Side-chain replacements in a minibinder against a sigma-70 region 4 protein

The target is an RNA polymerase sigma-70 region 4 domain-containing protein from Microbacteriaceae.

Target sequence: MTTPRRLEATARRDGKWWFIQIPELDTVGQARRYNEIHEVATEVAALYLDVPEADVDVHVTVHASDQAEKLWEDAARAEEESRQAQQRSAQLRREAVRLARTEEYTYEAAAAAFGISRARVQQLEKDTARPRAHA

Starting binder sequence: GLREQKEAILEKAELLERLAKERPNGGDQRPIDIALRYAKEAGDEEAAHFARRLKEVRDGSAHALKIVVWMMERSARDIQELIEELEAAQ

A model of the two together, with the target as the first chain:
Amino acid sequence: MTTPRRLEATARRDGKWWFIQIPELDTVGQARRYNEIHEVATEVAALYLDVPEADVDVHVTVHASDQAEKLWEDAARAEEESRQAQQRSAQLRREAVRLARTEEYTYEAAAAAFGISRARVQQLEKDTARPRAHA
Amino acid sequence: GLREQKEAILEKAELLERLAKERPNGGDQRPIDIALRYAKEAGDEEAAHFARRLKEVRDGSAHALKIVVWMMERSARDIQELIEELEAAQ
Repeated sequence: MTTPRRLEATARRDGKWWFIQIPELDTVGQARRYNEIHEVATEVAALYLDVPEADVDVHVTVHASDQAEKLWEDAARAEEESRQAQQRSAQLRREAVRLARTEEYTYEAAAAAFGISRARVQQLEKDTARPRAHA
Repeated sequence: GLREQKEAILEKAELLERLAKERPNGGDQRPIDIALRYAKEAGDEEAAHFARRLKEVRDGSAHALKIVVWMMERSARDIQELIEELEAAQ
């Protein structure tokens, strides 16, 4: 009883075709259509290894162009930066309210100074800072 | 016709397969030049495109040639399936 050999492959557009690479085997393939990529990658790997297709298990990672992938990655980075900026803003608001309270501003006076409700001042005073999320 | 195209592809694929068996390993690019020529002569645009890529990366190994043969045989099977569809729709 044997487990099929797991292989990693990549696929990218190449003109009107898909270019397939299987780095572990240092070999390549070509598919006509997106829906044929896994079949072609499997057949090429089996041909290279001289084994039945059932003995290989190819996982294909599909890539967009380098430019498109960079834009996608930059967008994800921008979203994370926005989330972190929002967290920093919330922390600074809590710090401002707490500082004003230590300077003996009443809840009403702090609310007036920051342009928020008295209830919001009380809420900010009671909240605790959250630790940074794990990476 | 379609039968003539299929037969031309299979003829060139057989010649290329024999060439690949004679040169199992090597950096010699002449077999890839022959593979590209055979694919073009048979009208197999997909196989010709792939052979051109092999030439660009200088992969004239017997294994690379076997993949070109496999692609040409696949093209012939696709043509055979088309012939059968057309005959069934008479």

Every structure here is modeled, so each effect on binding is a prediction rather than a measurement.

With F50P, in helix 3 of the binder, the predicted association with the target seems to deteriorate sharply. In the starting design, which serves as the parent, F50 lies against the target's F19, V28, G29 and Q30, all on strands. The proline variant cannot be placed reliably on the target. Proline removes the aromatic ring and lacks the backbone NH that a helix uses for hydrogen bonding, so it probably disturbs both the packing and the helix.

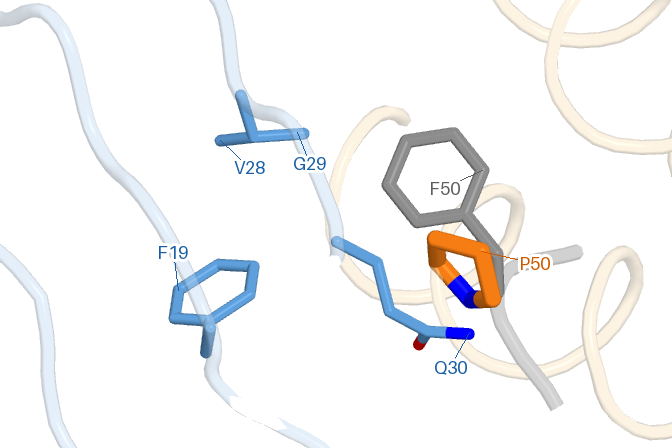
F50P beside target F19, V28, G29 and Q30, with the old side chain in gray, the new one in orange and target residues in blue. These views use one predicted model apiece and draw its polar contacts as dashes; a bond that most other predictions lack is treated as absent in the text.

For S75F, in helix 4, the prediction is a large setback. The parent's small serine only grazes target R32, and with phenylalanine no dependable bound arrangement emerges. A light contact need not mean spare room, and the bulky ring may simply not fit here.

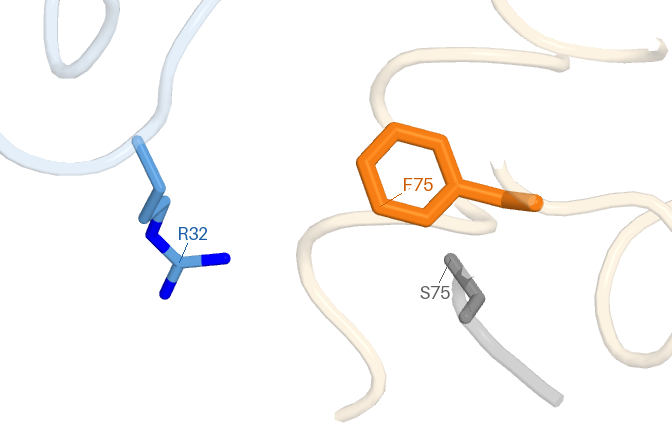
S75F next to target R32.

With F50L, predicted binding holds steady. Leucine gives up the ring's contacts with target F19, V28 and G29, but still rests on Q30 and adds a backbone hydrogen bond to it. Elsewhere, binder L54 covers target V28, binder W70 reaches target V44, and binder R74 pairs with target E43. A helix-friendly hydrophobic residue appears sufficient, perhaps because other contacts compensate. The parent keeps F50.

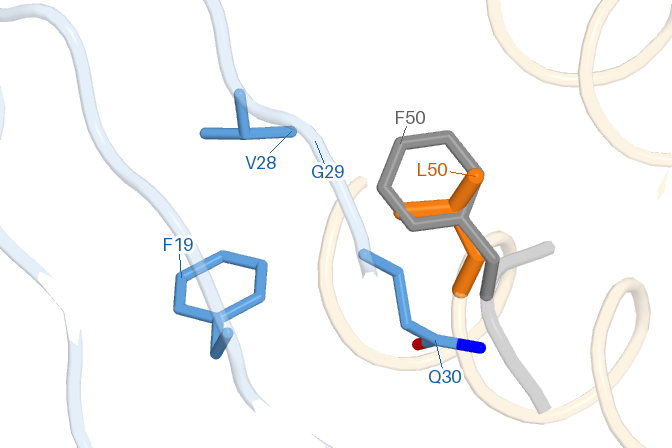
F50L with target F19, V28, G29 and Q30.

H49Y, in helix 3, is predicted to be neutral for binding relative to the parent. Histidine touches target D14, W17 and Q30 and hydrogen-bonds to Q30. Tyrosine stays against D14 and W17 and directs its hydrogen bond to D14 instead. Both offer a flat ring with a polar group, which may explain the even trade. The replacement is not kept.

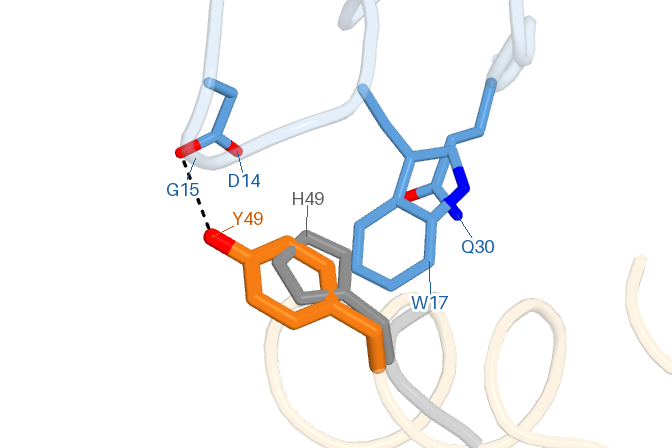
H49Y among target D14, G15, W17 and Q30.

With W70Y, in helix 4, the modeled association seems to hold. Tryptophan lies across V40, E43 and L47 on a target helix. Tyrosine covers E43, V44 and L47 and hydrogen-bonds to E43, while binder R74 takes over the contact with target V40. Either aromatic ring appears to suit this largely nonpolar patch, and W70 stays.

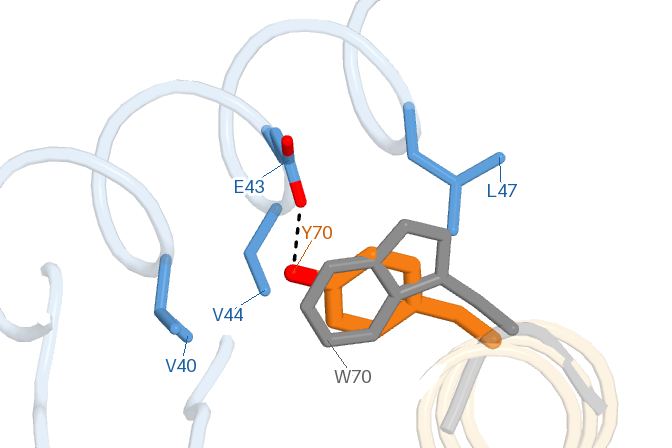
W70Y facing target V40, E43, V44 and L47.

The computed result for H49R is a major setback. Where histidine sits against target D14, W17 and Q30, arginine leaves the binder without a trustworthy placement. A positive charge near D14 might look attractive, but the tolerance of tyrosine suggests that a ring suits this spot better than a long, flexible, charged chain.

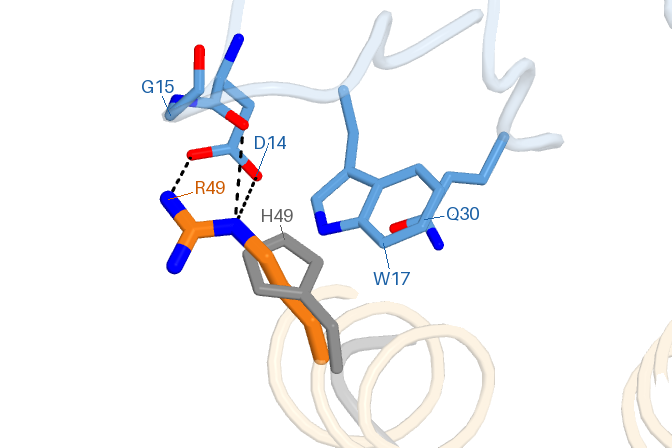
H49R near target D14, G15, W17 and Q30.

With H63R, in helix 4, binding is expected to stay about level. Histidine leans on target Y48, and arginine preserves that contact while adding a hydrogen bond to the Y48 backbone. The extra bond brings no evident gain, possibly because fixing a flexible side chain and displacing water cost about as much as it returns. The starting design remains the parent.

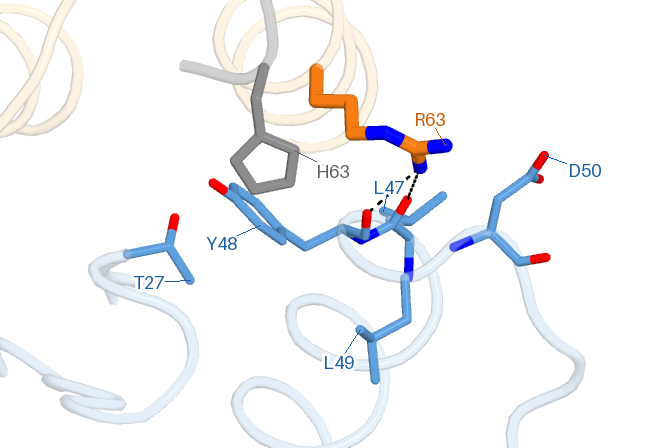
H63R with target T27, L47, Y48, L49 and D50.

D78Y, in helix 4, is predicted to benefit binding relative to the parent. Aspartate forms a salt bridge with target R32, whereas tyrosine packs against that arginine. Binder W70 also gains contact with target V44, and binder R74 a salt bridge to target E43. An aromatic face can be a good partner for arginine's flat, charged group, and it is cheaper to remove from water than a carboxylate, which may contribute here. This design becomes the parent.

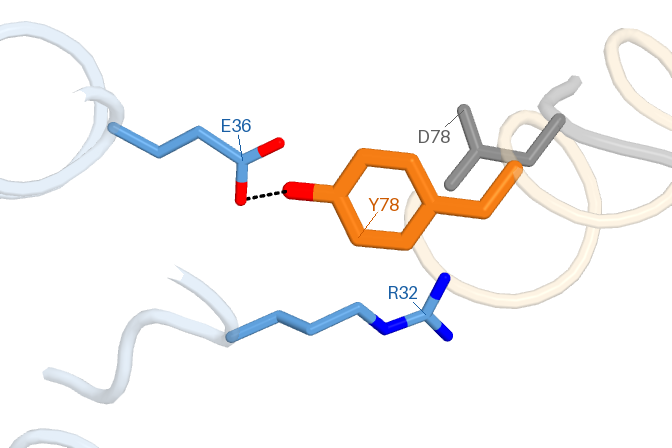
D78Y beside target R32 and E36.

With E46N, in helix 3, the computed association seems unchanged. Glutamate contacts target W17 and R32, with a salt bridge to R32 and a backbone hydrogen bond to Q30. Asparagine loses the salt bridge but still touches R32, keeps the backbone bond and adds hydrogen bonds to W17 and Q30. Binder K66 also meets target L47. The gains and losses plausibly cancel, and the parent retains E46.

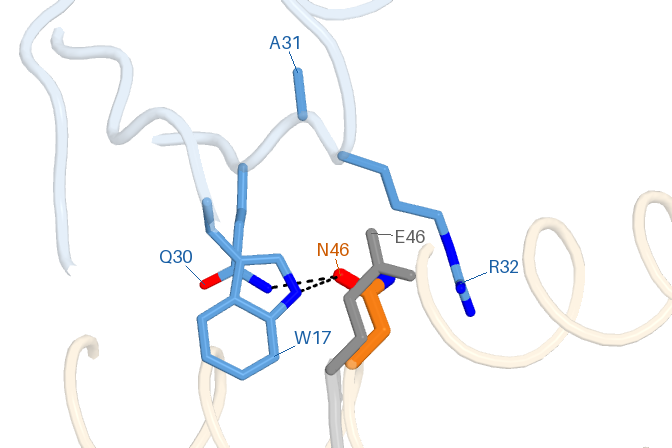
E46N among target W17, Q30, A31 and R32.

For R58H, the prediction is a neutral change. The position lies in the binder loop between helices 3 and 4, and neither arginine nor histidine makes a lasting contact with the target. That fits the lack of effect, and the replacement is not carried forward.

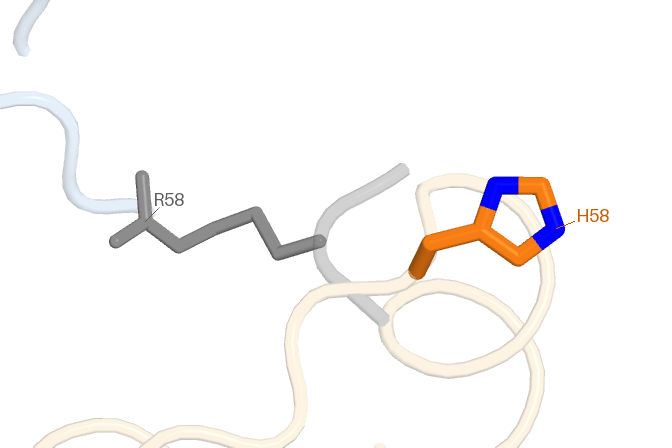
R58H, with the old binder laid onto the new pose and no target residue close enough to be drawn.

With E46A, predicted binding weakens greatly. The parent's glutamate engages target W17, Q30 and R32, while the alanine variant finds no convincing position on the target. Lost charge alone is an unlikely cause, since uncharged asparagine is tolerated in the same parent. More probably, this site needs a side chain that makes polar contacts, which a methyl group cannot do.

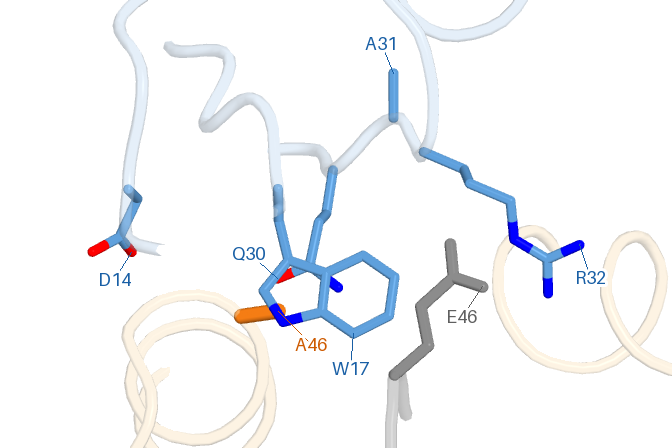
E46A laid onto the earlier design's pose, with target D14, W17, Q30, A31 and R32.

F50S is expected to be detrimental to binding compared with the parent. Here phenylalanine covers target V28, G29 and Q30, while serine touches only Q30, with a backbone hydrogen bond to it. Leucine has those same direct contacts without a penalty, though in an earlier parent, so they do not explain the difference. Serine's small size, polarity and lower preference for helices are plausible causes. F50 stays.

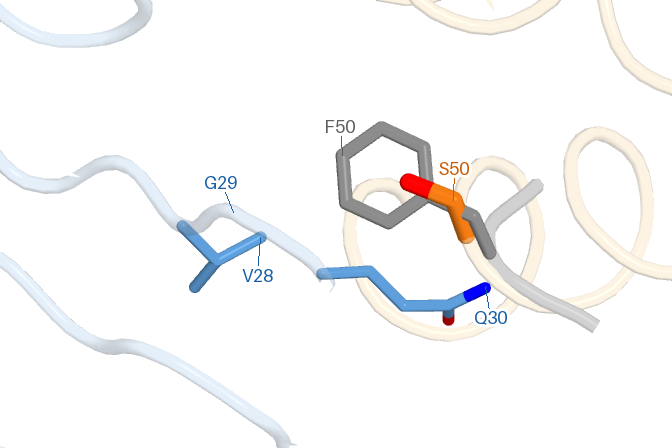
F50S against target V28, G29 and Q30.

With D59I, in the loop between helices 3 and 4, the modeled association seems to improve. Aspartate has no persistent partner on the target, and isoleucine only brushes target D26 and V28. More happens nearby: binder V57 settles on target F19, binder H63 hydrogen-bonds to target T27, and binder K66 meets target L47. Removing a negative charge near D26 and offering a nonpolar group to V28 may let this part of the binder sit closer. The new parent carries D59I and D78Y.

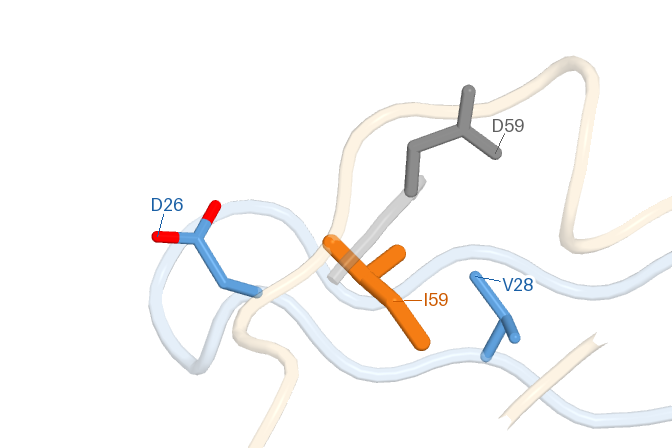
D59I near target D26 and V28, with the old binder laid onto the new pose.

For E46N, made in this parent, the computed result is an improvement. Asparagine again exchanges the salt bridge with target R32 for hydrogen bonds to W17 and Q30, keeping the backbone bond to Q30. This time binder F50 gains a backbone hydrogen bond to target Q30, binder H63 rests on target T27, and binder W70 reaches target G29. The same replacement is neutral without D59I, so its value appears to depend on how the rest of the binder is seated. E46N joins the parent.

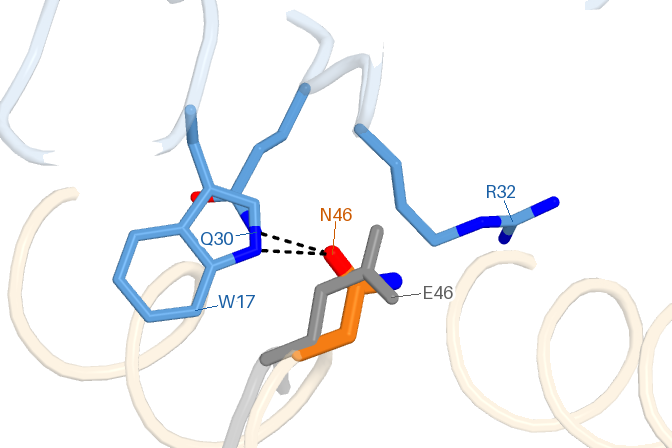
E46N with target W17, Q30 and R32.

With M71L, in helix 4, modeled binding weakens severely. Methionine packs against target Q30, which leucine scarcely reaches. The contacts that arrived with E46N at binder F50, H63 and W70 also disappear. Although both residues are hydrophobic, leucine is shorter and branched, and methionine's slender, flexible chain may be what allows a close fit around Q30. The parent keeps M71.

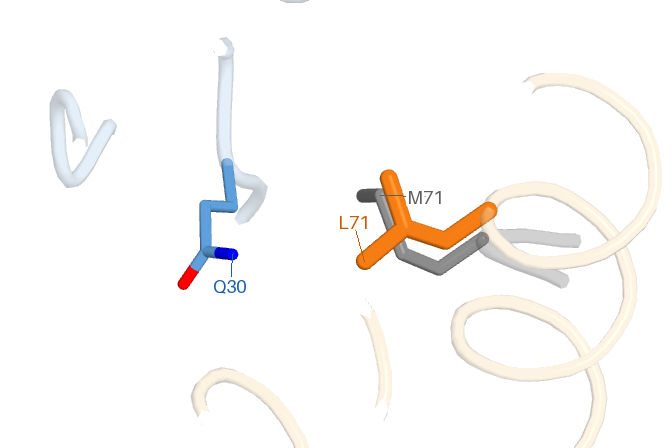
M71L next to target Q30.

W70R is predicted to harm binding relative to the parent. Tryptophan spans target G29, V40, E43, V44 and L47 and hydrogen-bonds to E43. Arginine touches only E43 and L47, with no salt bridge despite the nearby acid. Binder N46, H63 and I67 gain packing on target W17, L47 and V44, respectively, but binder F50 loses its backbone bond to target Q30, and binder R53 and V57 lose packing on target D14 and F19. Given the tolerance of tyrosine, the likely problem is the loss of a broad aromatic surface. The replacement is dropped.

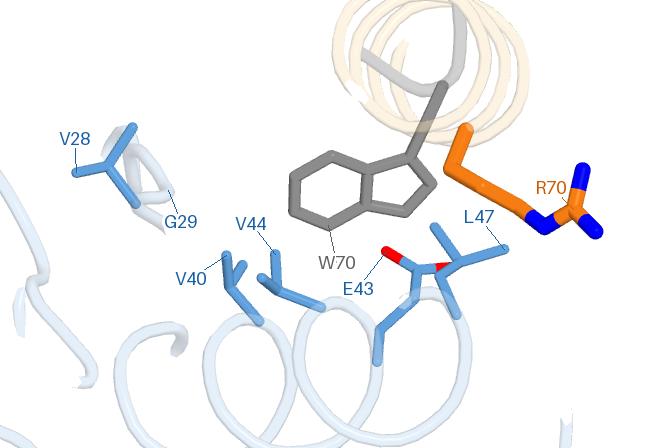
W70R facing target V28, G29, V40, E43, V44 and L47.

The best design of the series combines E46N, D59I and D78Y. It ranks far above the starting design in predicted binding, and its interface is modeled with confidence.

Final binder sequence: GLREQKEAILEKAELLERLAKERPNGGDQRPIDIALRYAKEAGDENAAHFARRLKEVRIGSAHALKIVVWMMERSARYIQELIEELEAAQ

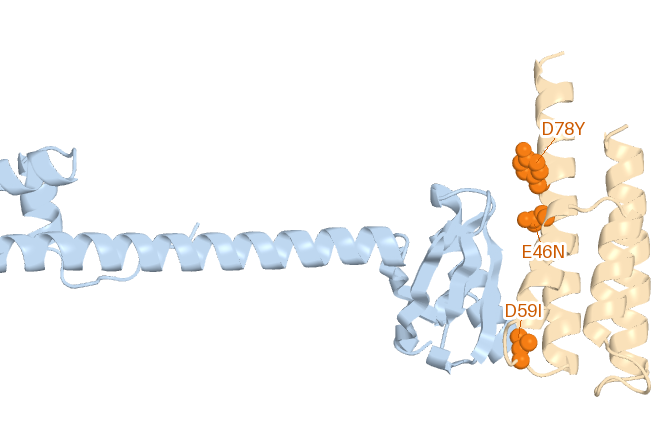
The whole final complex, with the target in pale blue, the binder in pale orange and the side chains that differ from the start as orange spheres.

The predictions favor a binder that lays helix 3 along the target's strands, with target Q30 at the center. Binder position 46 needs a polar side chain, preferably asparagine when I59 is present, to hydrogen-bond with target W17 and Q30. Position 49 suits a ring with a polar group, histidine or tyrosine, and position 50 a sizable hydrophobic residue, phenylalanine or leucine. Binder E45 and R53 form salt bridges with target K16 and D14, though neither is varied here. In the binder loop, V57 rests on target F19, isoleucine is preferred to aspartate at 59, and 58 accepts arginine or histidine.

On helix 4, the predictions favor an aromatic residue at 70 over target V40, V44 and L47, methionine at 71 against target Q30, and tyrosine at 78 against target R32. Position 63 accepts histidine or arginine beside target Y48. Binder R74 pairs with the target's acidic E36, E39 and E43, and binder R77 with E43, although these arginines are also untested. The replacements to avoid in the binder are proline or serine at 50, alanine at 46, arginine at 49 or 70, leucine at 71 and bulky phenylalanine at 75.